The starting design is a 91-residue helical minibinder that lays its second and third helices against the sugar phosphatase YfbT from Acidobacteriota. All structures and binding changes described here are computed predictions, not laboratory measurements.

Target sequence: MTQLDCAALLFDMDGVLINSTPAVARVWRRWAADHGFDPDEVIAHAHGRPSLATIREYLPNSDHEAENREVERREIEDLEGVVPLPGALDLLRRLPESRWTIVTSSTRPLAEVRIRAAGLPLPKNLITSNDITHGKPHPEPYLKAAAILGFPPAACIIFEDVPAGIRSGKAAGGKVIAFTTTVQEPDLRAAGADWVLESCANVRLVSSNEKLRLYLAES

Starting design: DRERFKRFIRDLEILLKRIKKRGNKEEYNLVLIFLEALQKRAKRGDASRDDIKEFAASYARVLERFYEENGGDKEDIDYIKALFKEVLAMR

Residues numbered above 100 are the target's, and all others named here are the binder's. Along helix 2, E26 and N29 hydrogen-bond to H138 and E140, I33 rests on L143 and K144, A37 meets A147, and K40 and R44 bond to the backbone of I148 and L149. On helix 3, E54, F55 and S58 cover the stretch from F151 to P153, while V62 lies against L143 and A172. Each candidate is made from, and compared with, the working design, meaning the best so far.

Q: E26 contacts H134 and H138, L30 grazes H138 and L143, and R61 just reaches A154. Does E26N+L30Y+R61L make this a better binder?

A: No, it is predicted to be a far worse one, with no reliable bound arrangement. A shortened residue 26 or a bulky tyrosine could be responsible, but the effects cannot be separated.

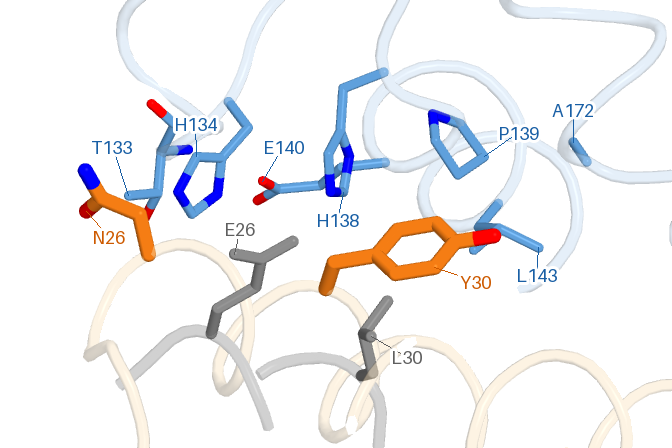
L30Y and E26N near target H134, H138 and L143, with old side chains gray, new ones orange and target residues blue. These views use one predicted model apiece and draw its polar contacts as dashes; the text goes by what most predictions agree on, which may be fewer bonds.

Q: K25, on helix 2, has no lasting contact with the target. Is the interaction likely to be reinforced by K25S?

A: No, it is likely to be severely undermined. The binder's placement becomes uncertain, which the contacts do not explain.

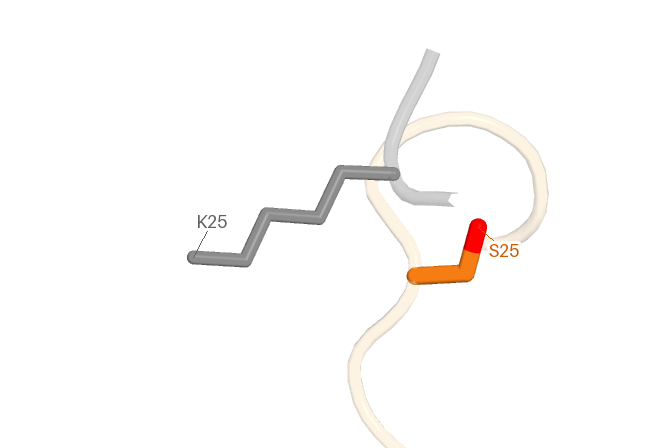
K25S, with no target residue close enough to draw.

Q: E26 leans on H134 and hydrogen-bonds to H138. What happens to binding when the binder carries E26Q?

A: Predicted binding deteriorates, and no dependable complex emerges. Glutamine keeps the length but drops the charge, so charge may help near these histidines in this design.

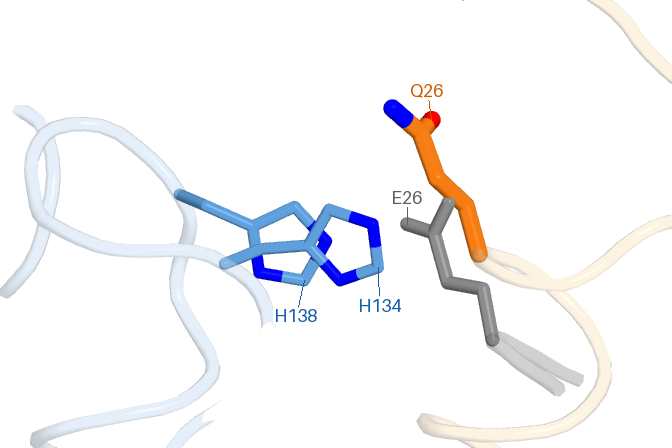
E26Q beside target H134 and H138.

Q: Neither I19, on helix 1, nor K25 consistently touches the target. Does I19L+K25S make this a better binder?

A: No, the prediction is a far worse one, without a settled position. K25S already does this alone, and I19L does not rescue it.

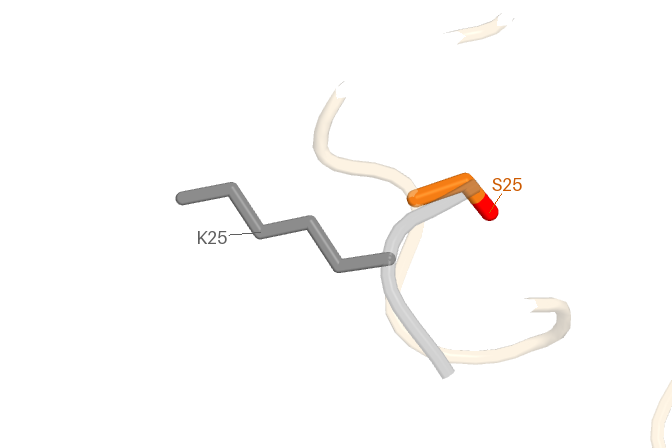
K25S from I19L+K25S, with no target residue in drawing range.

Q: R41 brushes G150 and F151, S58 rests on P153, and V62 meets L143 and A172. Is the interaction likely to be reinforced by R41K+S58Y+V62G?

A: No, the modelled interaction is greatly undermined and its geometry unclear. Tyrosine may crowd the target and glycine may loosen helix 3, though neither is tested alone.

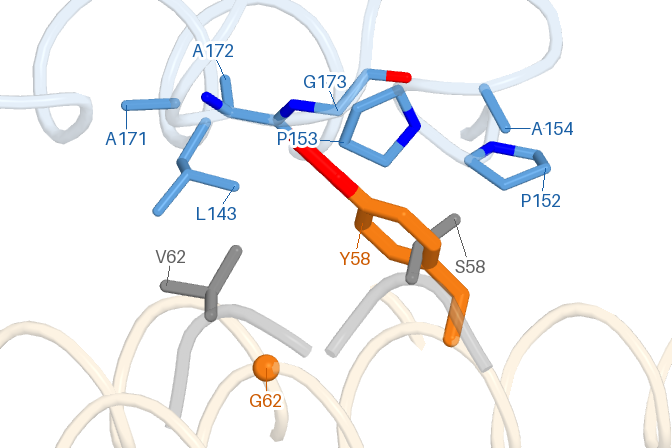
S58Y and V62G near target L143, P153 and A172.

Q: N29 hydrogen-bonds to E140, while Y59 on helix 3 and Y79 on helix 4 make no regular target contact. What happens to binding with N29V+Y59F+Y79S?

A: Predicted binding improves, and this becomes the working design. V29 rests against H134 and E140, and F59 reaches L143. L30 now meets P139 and R65 bonds to the K170 backbone, although E26 loses its hydrogen bond to H138. More nonpolar side chains at 29 and 59 plausibly seat the helices better, but no single mutation can take the credit.

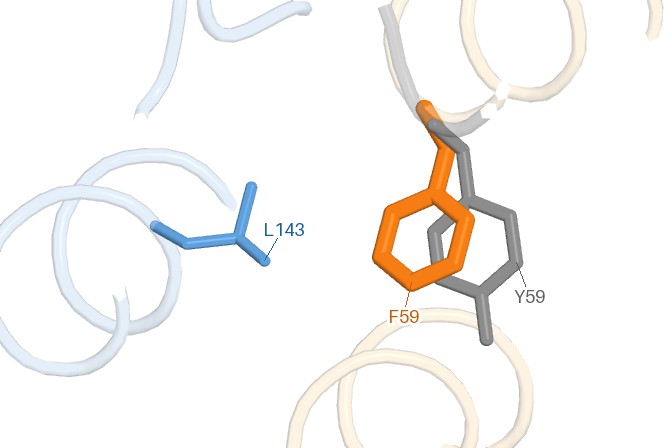
Y59F beside target L143.

Q: V29 sits against H134 and E140. Does V29L make this a better binder?

A: No, it is computed to be far worse and cannot be placed reliably. Leucine is also nonpolar but longer, which suggests that room here is limited.

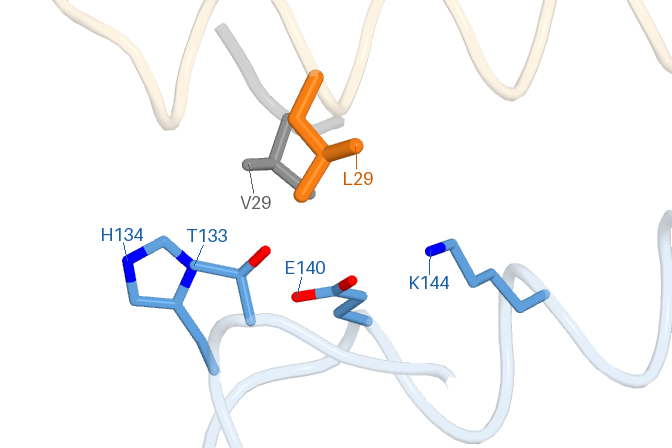
V29L among target T133, H134, E140 and K144.

Q: In the working design, K25 now skims H134. Is the interaction likely to be reinforced by K25S?

A: Yes, it is predicted to be reinforced, and the mutation is kept. S25 hydrogen-bonds to H134. The same mutation harms the starting design, so the intervening changes may have brought the short serine within reach of a partner.

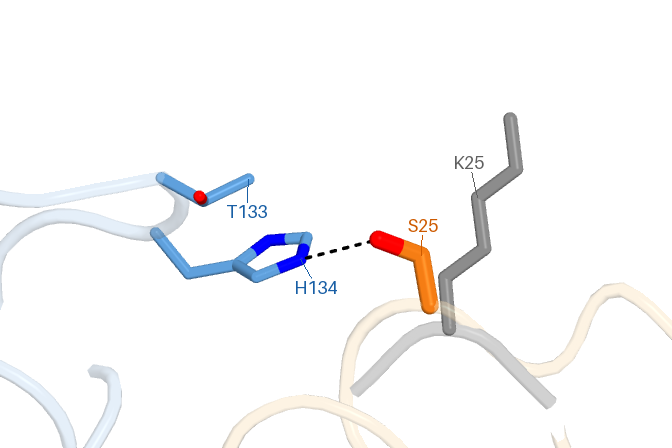
K25S beside target T133 and H134.

Q: S58 lies against P152 and bonds to the backbone of A154. What happens to binding when the binder carries S58L?

A: Modelled binding deteriorates sharply, leaving no trustworthy arrangement. Leucine cannot make the side-chain hydrogen bond and, like the earlier tyrosine, may be too large for this spot.

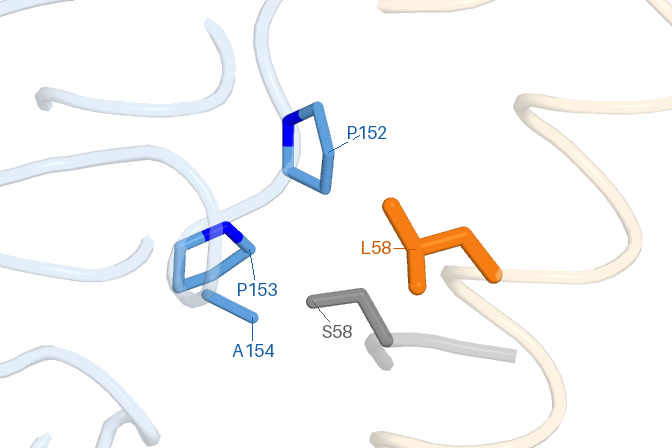
S58L beside target P152, P153 and A154.

Q: E26 touches H134 and H138, F59 touches L143 and P153, and R65 bonds to the K170 backbone. Does E26D+F59M+R65W make this a better binder?

A: No, a far worse one is predicted, with its position unresolved. Shorter reach at 26, a missing ring at 59 and the loss of arginine's bond at 65 could each contribute.

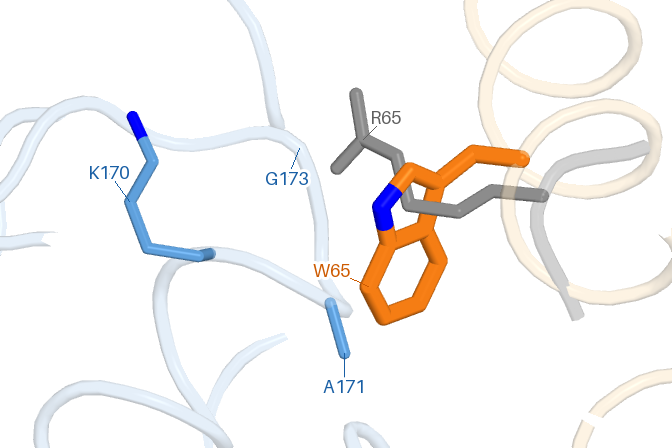
R65W near target K170, A171 and G173.

Q: R41, on helix 2, now hydrogen-bonds to the backbone of G150 in a target loop. Is the interaction likely to be reinforced by R41M?

A: No, it is expected to be badly undermined. M41 only grazes G150. F55 gains P153 but leaves G150, while V29 loses H134 and L30 loses P139. Methionine's side chain cannot donate a hydrogen bond, so the binder may lose an anchor and shift.

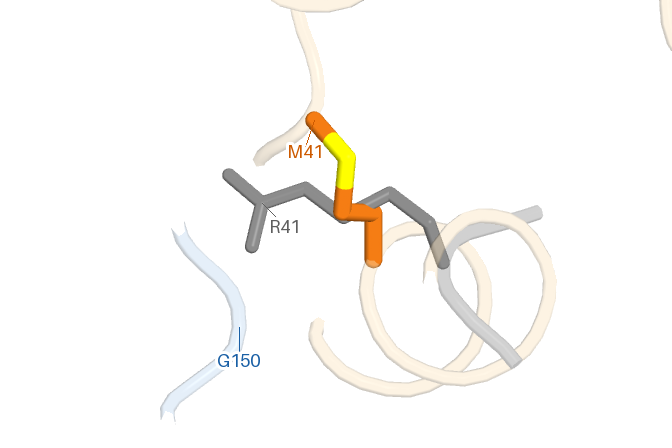
R41M beside target G150.

Q: D1, at the binder's tip, has no stable target contact, and R41 bonds to the G150 backbone. What happens to binding with D1M+R41K?

A: Binding is predicted to improve, and both mutations carry forward. K41 keeps the G150 bond, and M1 does not engage the target. This fits a need for a positively charged donor at 41, although the contacts do not explain the gain or show which mutation supplies it.

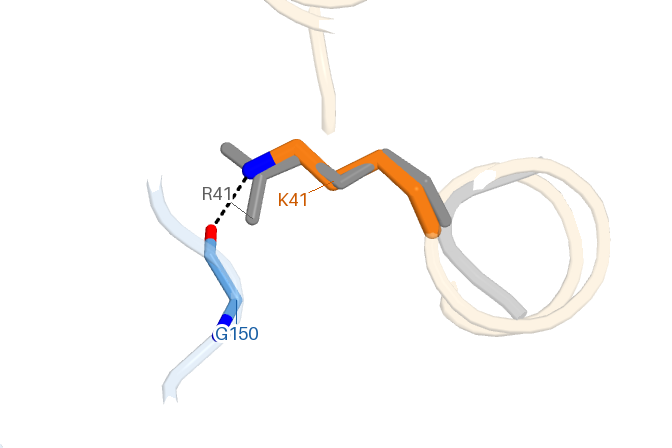
R41K beside target G150.

Q: V62, on helix 3, presses against L143 and A172. Does V62A make this a better binder?

A: No, it is predicted to be worse. A62 keeps both neighbours, L30 gains E140 and F66 gains P139, but R65 loses its bond to K170. The smaller side chain may let the helix settle differently, without a net benefit.

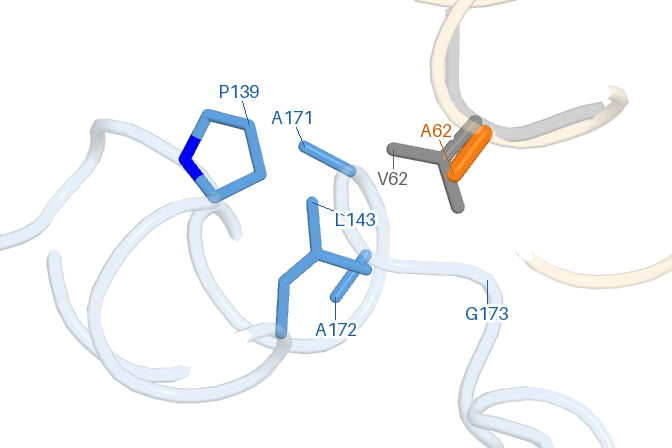
V62A near target P139, L143 and A172.

Q: R7 on helix 1 and L32 on helix 2 make no sustained target contact, while V62 touches L143 and A172. Is the interaction likely to be reinforced by R7E+L32K+V62A?

A: Yes, the computed interaction is reinforced, and all three join the working design. A62 keeps its neighbours, L30 gains E140, S58 gains P153 and F66 gains H138, while R65 again loses its K170 bond. Since V62A alone is worse, R7E, L32K or both make the difference. Neither engages the target, so the effect is presumably indirect, perhaps through the binder's fold or surface charge.

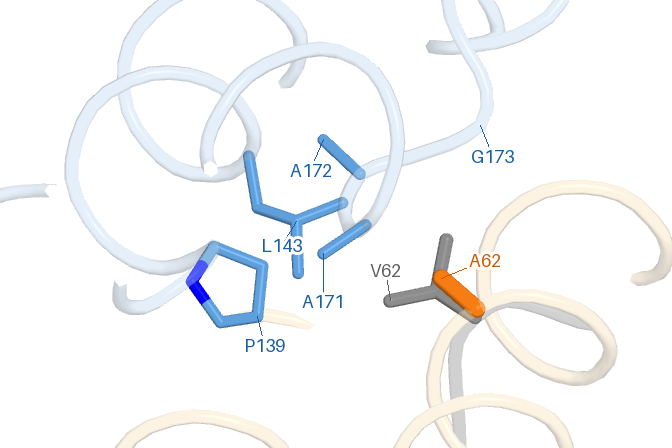
V62A from R7E+L32K+V62A, near target L143 and A172.

Q: E26 rests on H134 and H138 and has a backbone hydrogen bond with H138, while F55 covers G150, F151 and P152. What happens to binding with E26G+F55L?

A: Predicted binding deteriorates greatly, and the binder finds no definite seat. Glycine removes the side chain facing the histidines, and leucine offers the loop less surface than an aromatic ring. Either loss could matter.

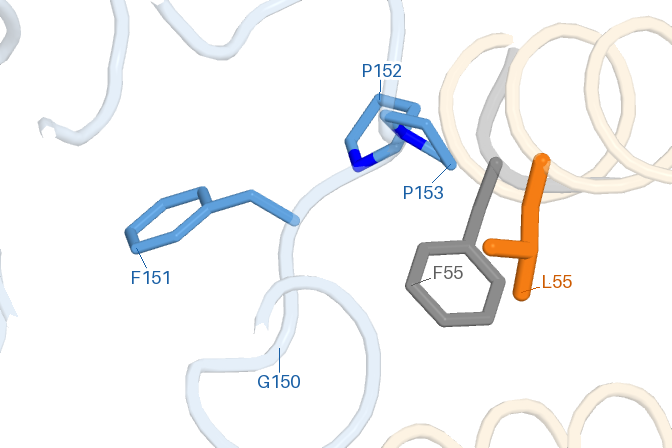
F55L beside target G150, F151, P152 and P153.

Q: N70, on helix 3, has no persistent target contact. Does N70F make this a better binder?

A: No, it is modelled as far worse. F70 finds no steady partner, and E26 loses its backbone bond with H138. The large ring may disturb the binder's seating indirectly.

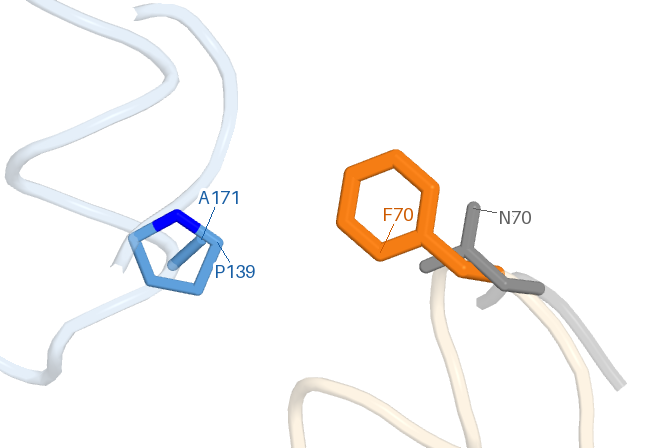
N70F with target P139 and A171.

Q: R65 now lies against A171. Is the interaction likely to be reinforced by R65K?

A: No, it is predicted to be left about as it is, so R65 stays. K65 bonds to the K170 backbone, apparently trading one contact for another of similar worth.

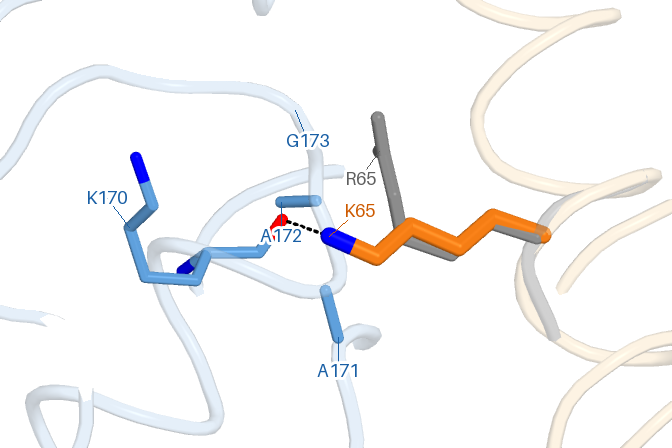
R65K near target K170, A171, A172 and G173.

Q: E26 still lies on H134 and H138, with its backbone bond to H138. What happens to binding when the working design carries E26Q?

A: Predicted binding stays level, and E26 is retained. Q26 makes the same contacts. The charge seems dispensable here, unlike in the starting design, perhaps because the hydrogen bond now involves backbone.

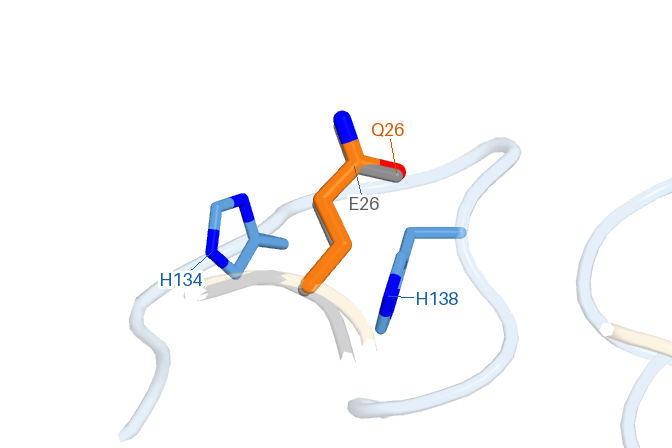
E26Q next to target H134 and H138.

The best design overall carries D1M+R7E+K25S+N29V+L32K+R41K+Y59F+V62A+Y79S. It is predicted to bind far better than the start, with a confidently modelled interface.

Final design: MRERFKEFIRDLEILLKRIKKRGNSEEYVLVKIFLEALQKKAKRGDASRDDIKEFAASFARALERFYEENGGDKEDIDSIKALFKEVLAMR

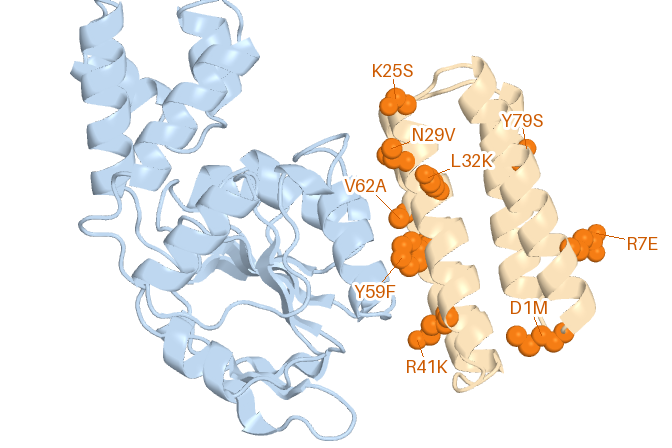
The whole final complex, with the target pale blue, the binder pale orange and side chains that differ from the start as orange spheres.

Against this target, the predictions favor a nonpolar centre with hydrogen bonds around it. Binder I33, A37, F59 and A62 cover the patch formed by target L143, A147 and A172, F55 spans the loop from G150 to P152, and L30 and F66 meet H138 and P139. Near the target's histidines, they favor a compact valine at 29, glutamate at 26 (or glutamine in the refined interface), and serine at 25 once it can reach H134. Target backbone is best met by a donor such as lysine at 41 and a small serine at 58, while arginine and lysine serve about equally at 65.

The predictions disfavor extra bulk at 29 and 58, methionine at 41 and phenylalanine at 70. Shortening residue 26 or removing the rings at 55 and 59 also looks risky, though these changes appear only in combinations. Mutations at 25, 26 and 62 fare differently depending on the rest of the binder, so they are worth retesting whenever the design changes.